An aspartate sits in a loop just beyond a helix of the target, a bacterial MoaD/ThiS family protein, offering its negative charge to the nanobody studied here. Nearby lie a second loop and an exposed strand edge. Every structure and binding effect described below comes from computer prediction, not from measurement.

The target sequence is: MDRVRVEVMSWLSRYLDTGRPSRVILEQDVGDGTTVRQLLEEIASDNQEFREVLFDATTGRLSGHIGLILNGRFLELAGGLEAELKPGDVVRLMPGFSGG

The starting nanobody is: QVQLQESGGGLVQAGGSLRLSCAVSGSISSIYSMGWYRQAPGKQREFVASINSRGTENYRDSVKGRFTISRDNAKNTVYLQMNSLKPEDTAVYYCNARVRRSPDEPVIYSYWGQGTQVTVSS

Predicted structure:
Amino acid sequence: MDRVRVEVMSWLSRYLDTGRPSRVILEQDVGDGTTVRQLLEEIASDNQEFREVLFDATTGRLSGHIGLILNGRFLELAGGLEAELKPGDVVRLMPGFSGG
Amino acid sequence: QVQLQESGGGLVQAGGSLRLSCAVSGSISSIYSMGWYRQAPGKQREFVASINSRGTENYRDSVKGRFTISRDNAKNTVYLQMNSLKPEDTAVYYCNARVRRSPDEPVIYSYWGQGTQVTVSS
């Protein structure tokens, strides 16, 4: 099993840990061929509120209010949600910059 | 070092029941969540059920009402009671634990067991 690191930033982290940090880091084991989408679905599988923040319920795409950076590159430049993860990959989830 | 040990799998007829258990041992500060996933041959691993530190339970839709997850905090053990089993429940079931190893670190580590085979015959 190869590990990837998921960094959940700012107020997003409270969906995972309501009592403590402004940042939560997940060290997650993945199998060969695991995509970014599959990783996100797995970490959200036990938290419906978090799933609803991450994904647009109508389209199933990443919410427009969520930024995802894979190894320092925005998701769209890194191959989108179907990009395959590699050992040592770092996924950063952060609030988007749209007004609010 | 954190170790997960599953048990309770086996062969059962459709409509039957099994109870899986998974014990977590090793250097941990707290358990963020524990749960069960399953994988049939040629398919991706899929979520089955989880229970977090506050006792909130989550279930895959296809198992709701048939499966019940529970936890014994004194033994760091999670259980999956599987009732009304169907052939489509046949898979290797994996225990997952998400834990903190230090109270001050922001890192939650995910650990997996070796898996236990559940086979439901018609």
């Amino acid at each position: 099993m190869d590990r990837v690191r998921v960094e959940v930033m700012s107020w997003l982290s409270r969906y995972l840990d309501t009592g403590r940090p402004s940042r939560v880091i997940l060290e997650q084991d993945v199998g060969d061929g695991t995509t970014v989408r599959q990783l996100l679905e797995e970490i959200a599988s036990d938290n419906q509120e978090f799933r609803e923040v991450l994904f647009d319920a109508t389209t199933g795409r990443l919410s427009g209010h969520i930024g995802l950076i894979l190894n320092g590159r925005f998701l769209e430049l890194a191959g989108g949600l179907e990009a395959e993860l590699k050992p040592g990959d770092v996924v950063r989830l952060m609030p988007g910059f749209s007004g609010g | 070092q954190v170790q997960l040990q599953e048990s309770g799998g086996g062969l059962v007829q459709a409509g039957g029941s099994l109870r899986l258990s998974c014990a977590v041992s090793g250097s941990i500060s707290s358990i963020y969540s524990m749960g069960w996933y399953r994988q049939a041959p040629g398919k991706q691993r899929e979520f089955v059920a989880s229970i977090n530190s506050r006792g909130t339970e989550n279930y895959r839709d296809s198992v709701k009402g048939r499966f019940t997850i529970s936890r014994d905090n004194a033994k760091n053990t999670v259980y999956l009671q599987m009732n009304s089993l169907k052939p489509e429940d046949t898979a290797v079931y994996y225990c997952n634990a998400r834990v903190r190893r230090s109270p001050d670190e922001p890192v939650i580590y995910s650990y997996w067991g070796q898996g236990t085979q559940v086979t439901v015959s018609s």

Numbering runs sequentially along each chain, without an antibody scheme. Target residues are always labelled as such, and all others belong to the binder.

That aspartate, target Asp46, is initially surrounded by Ser33, Ser50, Asn58 and Arg98. The CDR3 loop, from Pro106 to Ser110, pairs its backbone with the strand at target Ile25 and Glu27, while framework residues Tyr37 and Phe47 lie against the helix.

## Variant 1: positions 50 and 58

Changing Ser50 to Phe and Asn58 to Ser is predicted to diminish binding, so the starting design remains the running best. Both original CDR2 residues rest against target Asp46, and Asn58 hydrogen-bonds to its backbone. The variant cannot be placed reliably, which leaves crowding by the phenyl ring as only a possibility.

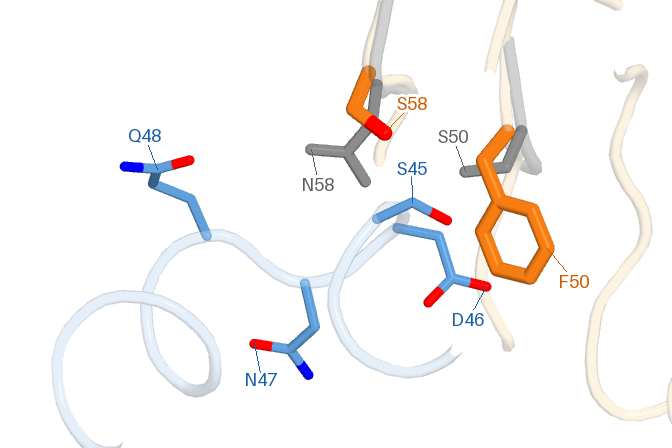
Ser50 to Phe and Asn58 to Ser are overlaid on the earlier pose, with old side chains gray, new ones orange and target residues, including Asp46, blue. Dashes in these pictures mark polar contacts in a single prediction; only those that persist from model to model count as bonds in the text.

## Variant 2: positions 32 and 98

With Tyr32 to Phe and Arg98 to Phe, predicted binding is weaker, and neither is kept. Tyr32 hydrogen-bonds to the backbone of target Leu16, while Arg98 forms a salt bridge with target Asp46 and bonds to the backbone of target Glu42 and Ile43. No dependable structure emerges, but phenylalanine side chains can make none of these polar contacts.

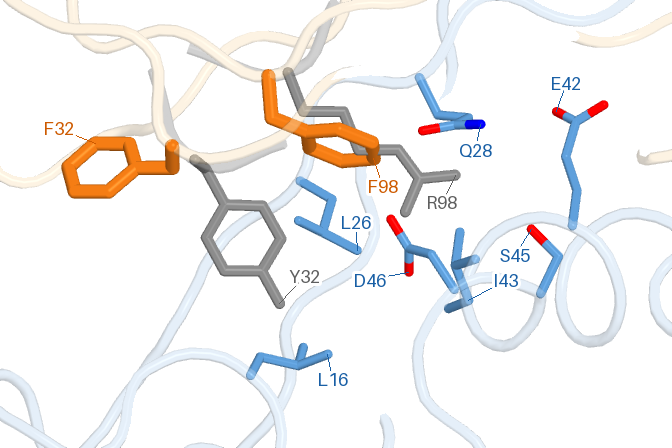
Tyr32 to Phe and Arg98 to Phe are overlaid on the earlier pose near target Leu16, Glu42 and Asp46.

## Variant 3: position 109

Tyr109 to Thr is predicted to boost binding and becomes part of the running best. Tyrosine merely leans on target Glu27, whereas threonine also hydrogen-bonds to it. Arg101 gains a salt bridge to the same glutamate. The shorter side chain probably puts its hydroxyl at a better distance from the acid.

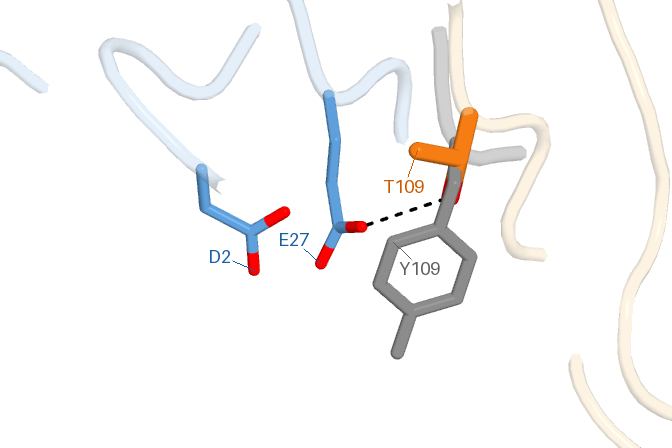
Tyr109 to Thr is shown with target Asp2 and Glu27.

## Variant 4: position 109

The substitution Thr109 to Leu is predicted to be deleterious, so threonine stays. Leucine still touches target Glu27, but the hydrogen bond and the Arg101 salt bridge disappear. Nonpolar contact alone seems a poor match for this charged neighbour.

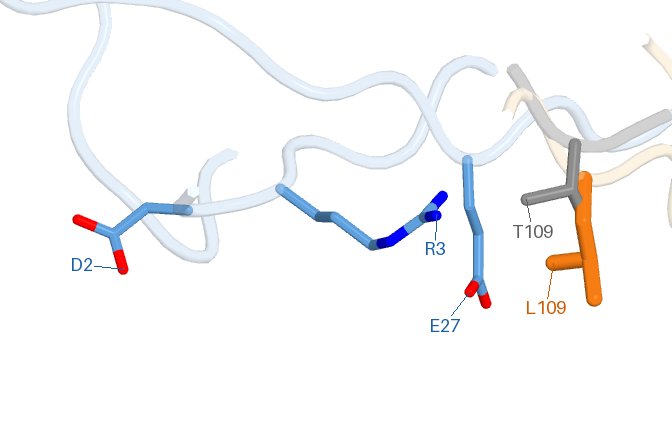
Thr109 to Leu appears beside target Arg3 and Glu27.

## Variant 5: positions 58 and 101

Combining Asn58 to Asp with Arg101 to Trp makes predicted binding far weaker, and the pair is dropped. There is no trustworthy pose to inspect. Plausibly, Asp58 repels target Asp46, which asparagine had contacted, while tryptophan cannot replace the salt bridge to target Glu27.

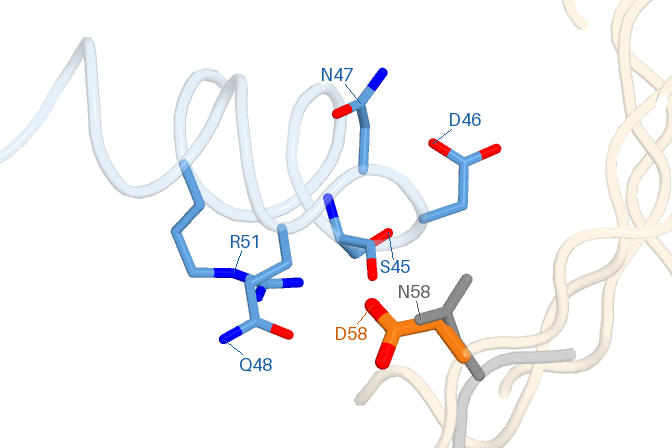
Asn58 to Asp is drawn near target Asp46 and Asn47.

## Variant 6: position 104

Asp104 to Asn is predicted to be neutral, leaving the running best unchanged. Aspartate only grazes target Arg20, and asparagine makes no lasting contact, as suits a peripheral position. A hydrogen bond between Gln44 and target Gln38 vanishes at no evident cost.

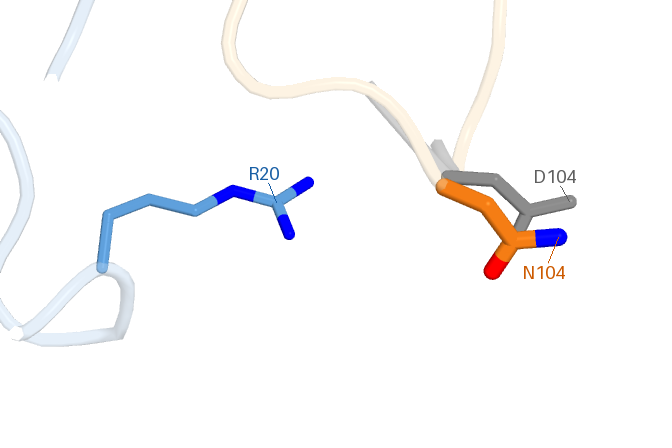
Asp104 to Asn is shown with target Arg20.

## Variant 7: position 110

Ser110 to Arg leaves predicted binding about the same and is not adopted. Arginine preserves the backbone pairing with target Glu27 and adds salt bridges to target Glu42 and Asp46. Among other shifts, however, Ser33 and Arg98 lose hydrogen bonds to those acids, so gains and losses may cancel.

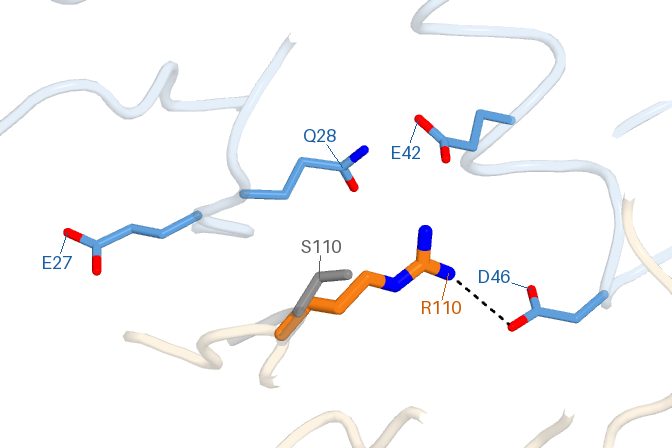
Ser110 to Arg appears among target Glu27, Gln28, Glu42 and Asp46.

## Variant 8: positions 32 and 33

The variant carrying Tyr32 to Thr and Ser33 to Lys is predicted to bind more tightly and becomes the running best. Where serine hydrogen-bonded to target Asp46, lysine forms salt bridges with both target Asp17 and Asp46. Asn52 gains a hydrogen bond to target Asp17 as Arg100 loses its bridge there, and Thr32 gives up the bond to target Leu16. A positive charge between two acids is an appealing explanation, although neither CDR1 substitution is tested alone.

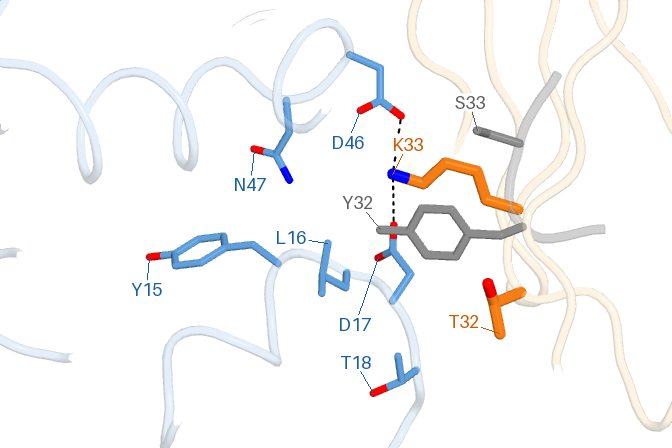
Tyr32 to Thr and Ser33 to Lys are shown with target Leu16, Asp17 and Asp46.

## Variant 9: positions 107 and 108

Together, Val107 to Ala and Ile108 to Leu are predicted to diminish binding, and both are discarded. Alanine still meets target Ile25 and Glu27, but leucine loses isoleucine's contact with target Val24. Lys33 also parts from target Asp17. Backbone pairing survives, suggesting that side-chain shape matters along this strand.

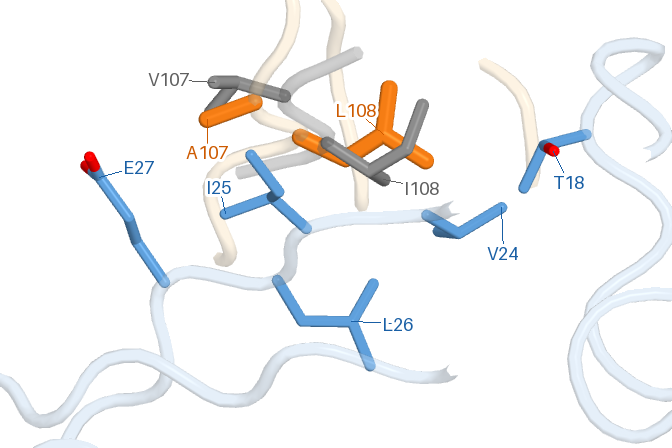
Val107 to Ala and Ile108 to Leu lie along target Val24 to Glu27.

## Variant 10: positions 50 and 58

Ser50 to Tyr with Asn58 to Leu is predicted to be strongly deleterious, so the running best stands. Both new residues touch target Asp46, but the serine's hydrogen bond is gone. Lys33 separates from target Asp17, and Phe47 from target Ser45. Extra bulk may be pushing this face of the binder out of position.

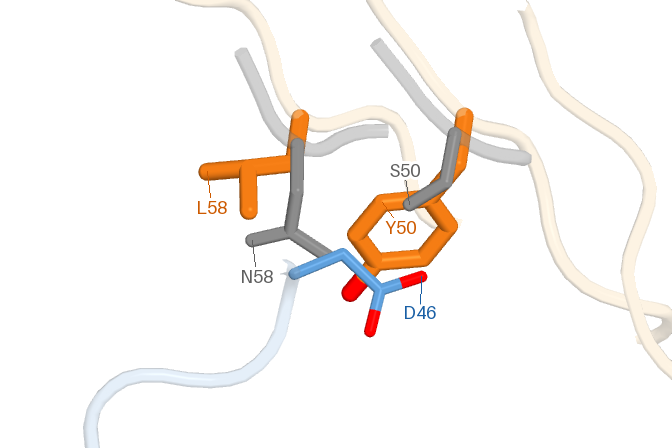
Ser50 to Tyr and Asn58 to Leu are drawn with target Asp46.

## Variant 11: positions 108 and 111

Predicted binding is weaker after Ile108 to Leu and Tyr111 to Asp, and neither is retained. Asp111 forms a salt bridge with target Arg3, which tyrosine scarcely reached. However, Leu108 loses contact with target Leu26, and Thr109 loses its hydrogen bond to target Glu27. The new charge pair apparently fails to compensate.

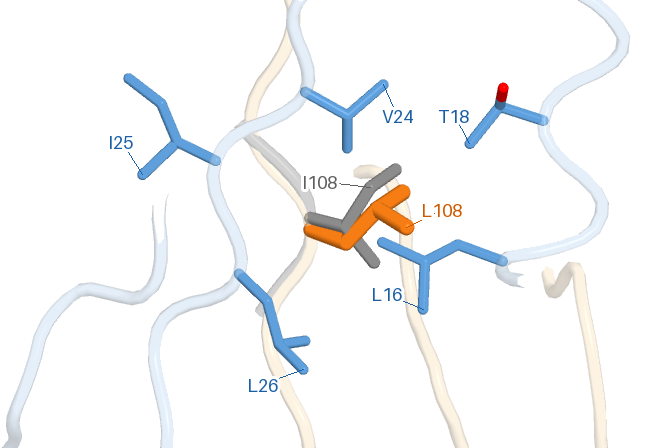
Ile108 to Leu is shown near target Thr18, Val24 and Leu26.

## Variant 12: positions 52 and 108

A design with Asn52 to Thr and Ile108 to Met is predicted to bind more weakly and is set aside. Threonine touches target Asp17 without asparagine's hydrogen bond, and the Lys33 bridge to that acid breaks. Flexible methionine trades target Val24 for target Leu16. Either substitution could be responsible.

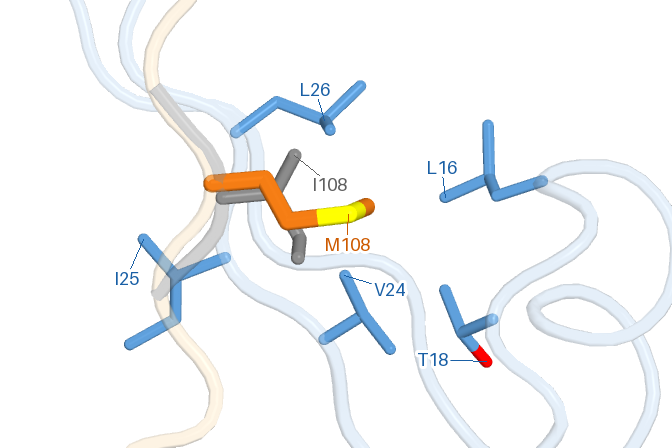
Ile108 to Met appears with target Leu16, Thr18, Val24 and Leu26.

## Variant 13: positions 101 and 107

Arg101 to Ile plus Val107 to Ala is predicted to diminish binding sharply, so both original residues stay. Arg101 only brushes target Glu27 in the running best, and isoleucine has no stable partner. Alanine largely gives up valine's contacts with target Ile25 and Glu27, and Thr109 also lets go of that glutamate. The pair seems to loosen the hold on the strand.

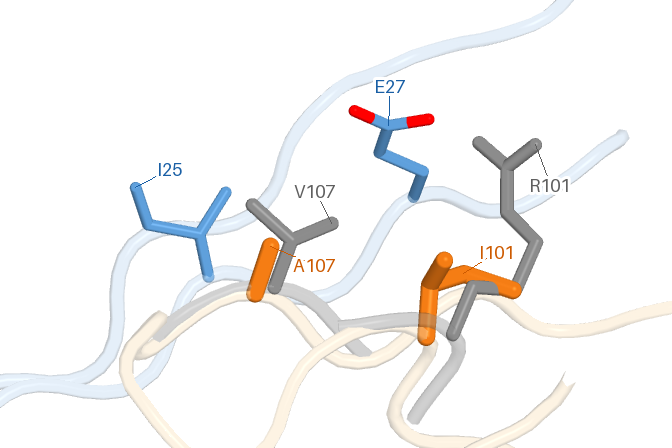
Arg101 to Ile and Val107 to Ala are shown with target Ile25 and Glu27.

## Variant 14: positions 101 and 110

Arg101 to Gly and Ser110 to Ala are jointly predicted to be deleterious and are not carried forward. Gly101 makes no steady contact. Ala110 still pairs with target Glu27 but lacks the backbone bond to target Arg3, and Asn52 loses its bond to target Asp17. Glycine may also make CDR3 floppier.

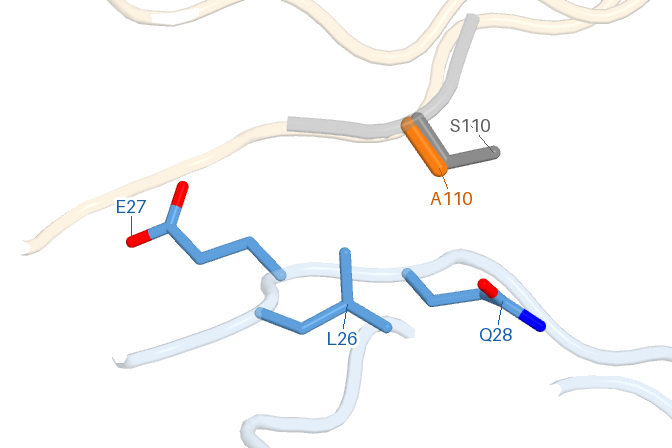
Ser110 to Ala is drawn beside target Leu26, Glu27 and Gln28.

## Variant 15: position 109

On changing Thr109 to Tyr, predicted binding is weaker, so threonine remains. Tyrosine keeps contact with target Glu27 but forfeits the hydrogen bond, and Arg98 moves off target Leu26. This reversal of variant 3 supports the value of a short hydrogen-bond donor here.

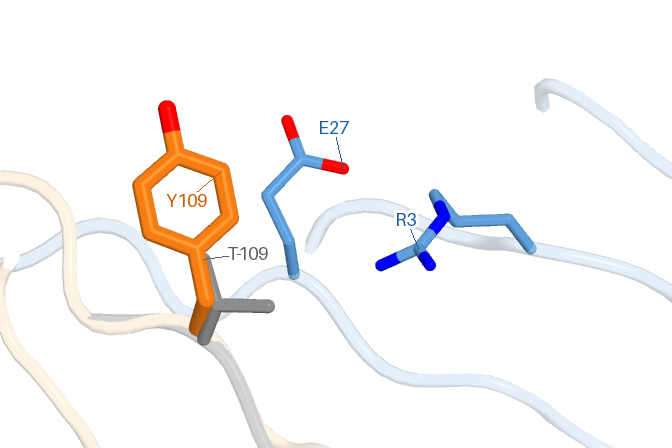
Thr109 to Tyr appears with target Arg3 and Glu27.

## Variant 16: positions 109 and 110

With Thr109 to Pro and Ser110 to Gly, the nanobody is predicted to bind more weakly, and the running best holds. Glycine preserves serine's backbone bonds, but proline cannot donate a hydrogen bond to target Glu27. That loss may contribute, as may the broken bridge between Lys33 and target Asp17.

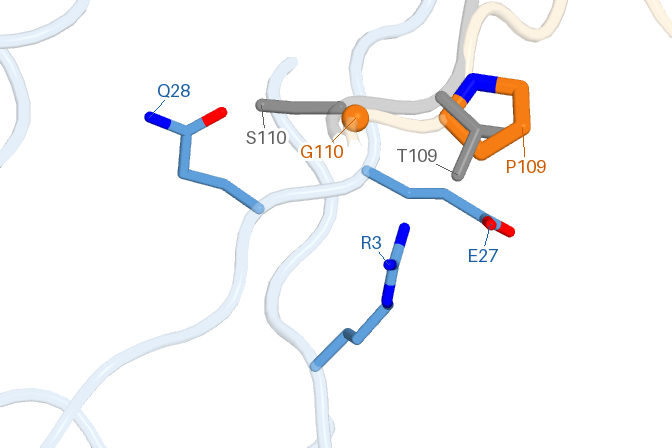
Thr109 to Pro and Ser110 to Gly are shown near target Arg3, Glu27 and Gln28.

## Variant 17: positions 32 and 102

Thr32 to Tyr with Ser102 to Trp is predicted to be beneficial, and both enter the running best. Tyrosine reaches where threonine hardly did, bonding to the backbone of target Leu16 and resting on target Thr18. Arg54 replaces Lys33 as the salt-bridge partner of target Asp17, and Arg98 regains its bridge to target Asp46, though Tyr37 loses its bond to target Ser45. Neither residue at position 102 steadily touches the target, so the contacts do not explain any contribution from tryptophan.

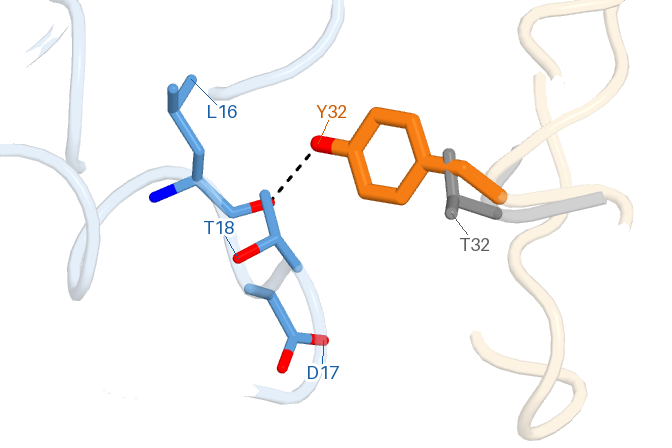
Thr32 to Tyr is drawn with target Leu16, Asp17 and Thr18.

## Variant 18: positions 107 and 108

Predicted binding is much weaker with Val107 to Tyr and Ile108 to His, and the pair is rejected. Tyrosine keeps valine's partners. Histidine hydrogen-bonds to target Asp17, abandoning target Thr18, Val24 and Leu26 and the backbone pairing with target Glu27. Asn52 and Arg54 both lose their bonds to target Asp17. A polar ring probably suits isoleucine's largely nonpolar patch poorly.

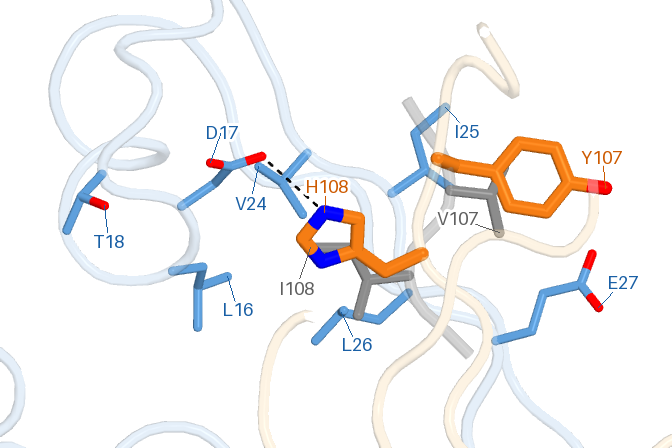
Val107 to Tyr and Ile108 to His are shown with target Asp17, Thr18 and Val24 to Glu27.

## The resulting design

Variant 17 is the overall best, with this sequence: QVQLQESGGGLVQAGGSLRLSCAVSGSISSIYKMGWYRQAPGKQREFVASINSRGTENYRDSVKGRFTISRDNAKNTVYLQMNSLKPEDTAVYYCNARVRRWPDEPVITSYWGQGTQVTVSS

It differs from the start by Ser33 to Lys, Ser102 to Trp and Tyr109 to Thr, since position 32 has returned to tyrosine. Its interface is modelled with confidence, and its predicted binding is far stronger than that of the starting design.

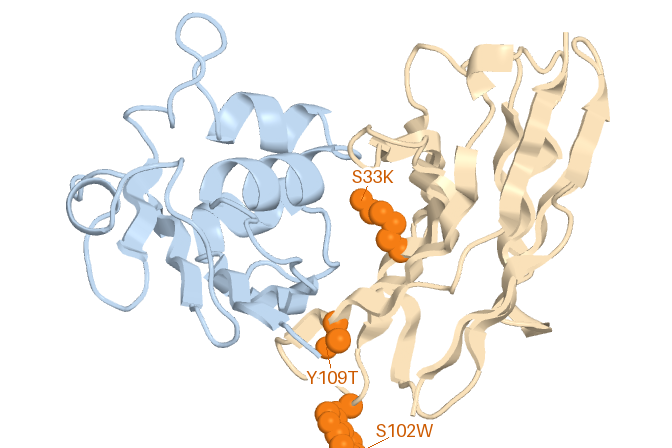
The final complex shows the target in pale blue and the binder in pale orange, with side chains that differ from the start as orange spheres.

## What the target wants

Along the target strand, the predictions favor CDR3 backbone pairing supported by branched side chains: Val107 against target Ile25 and Glu27, and Ile108 against target Thr18, Val24 and Leu26. Every variant altering either has weaker predicted binding, though each carries two substitutions. The clearest evidence is for Thr109, whose hydroxyl bonds to target Glu27 and which is preferred over both leucine and tyrosine in single substitutions.

Around the target's acids, the predictions favor positive charges and hydrogen-bond donors. Lys33, Arg98 and a small Ser50 serve target Asp46, Asn52 and Arg54 serve target Asp17, and Arg101 lies by target Glu27. Tyr32 supplies a long reach to the backbone of target Leu16.

The paired substitutions suggest avoiding aromatic bulk at position 50, an acid at 58, a polar ring at 108, and loss of arginine at 98 or 101. An added salt bridge is not enough to ensure stronger predicted binding when existing contacts are lost alongside it.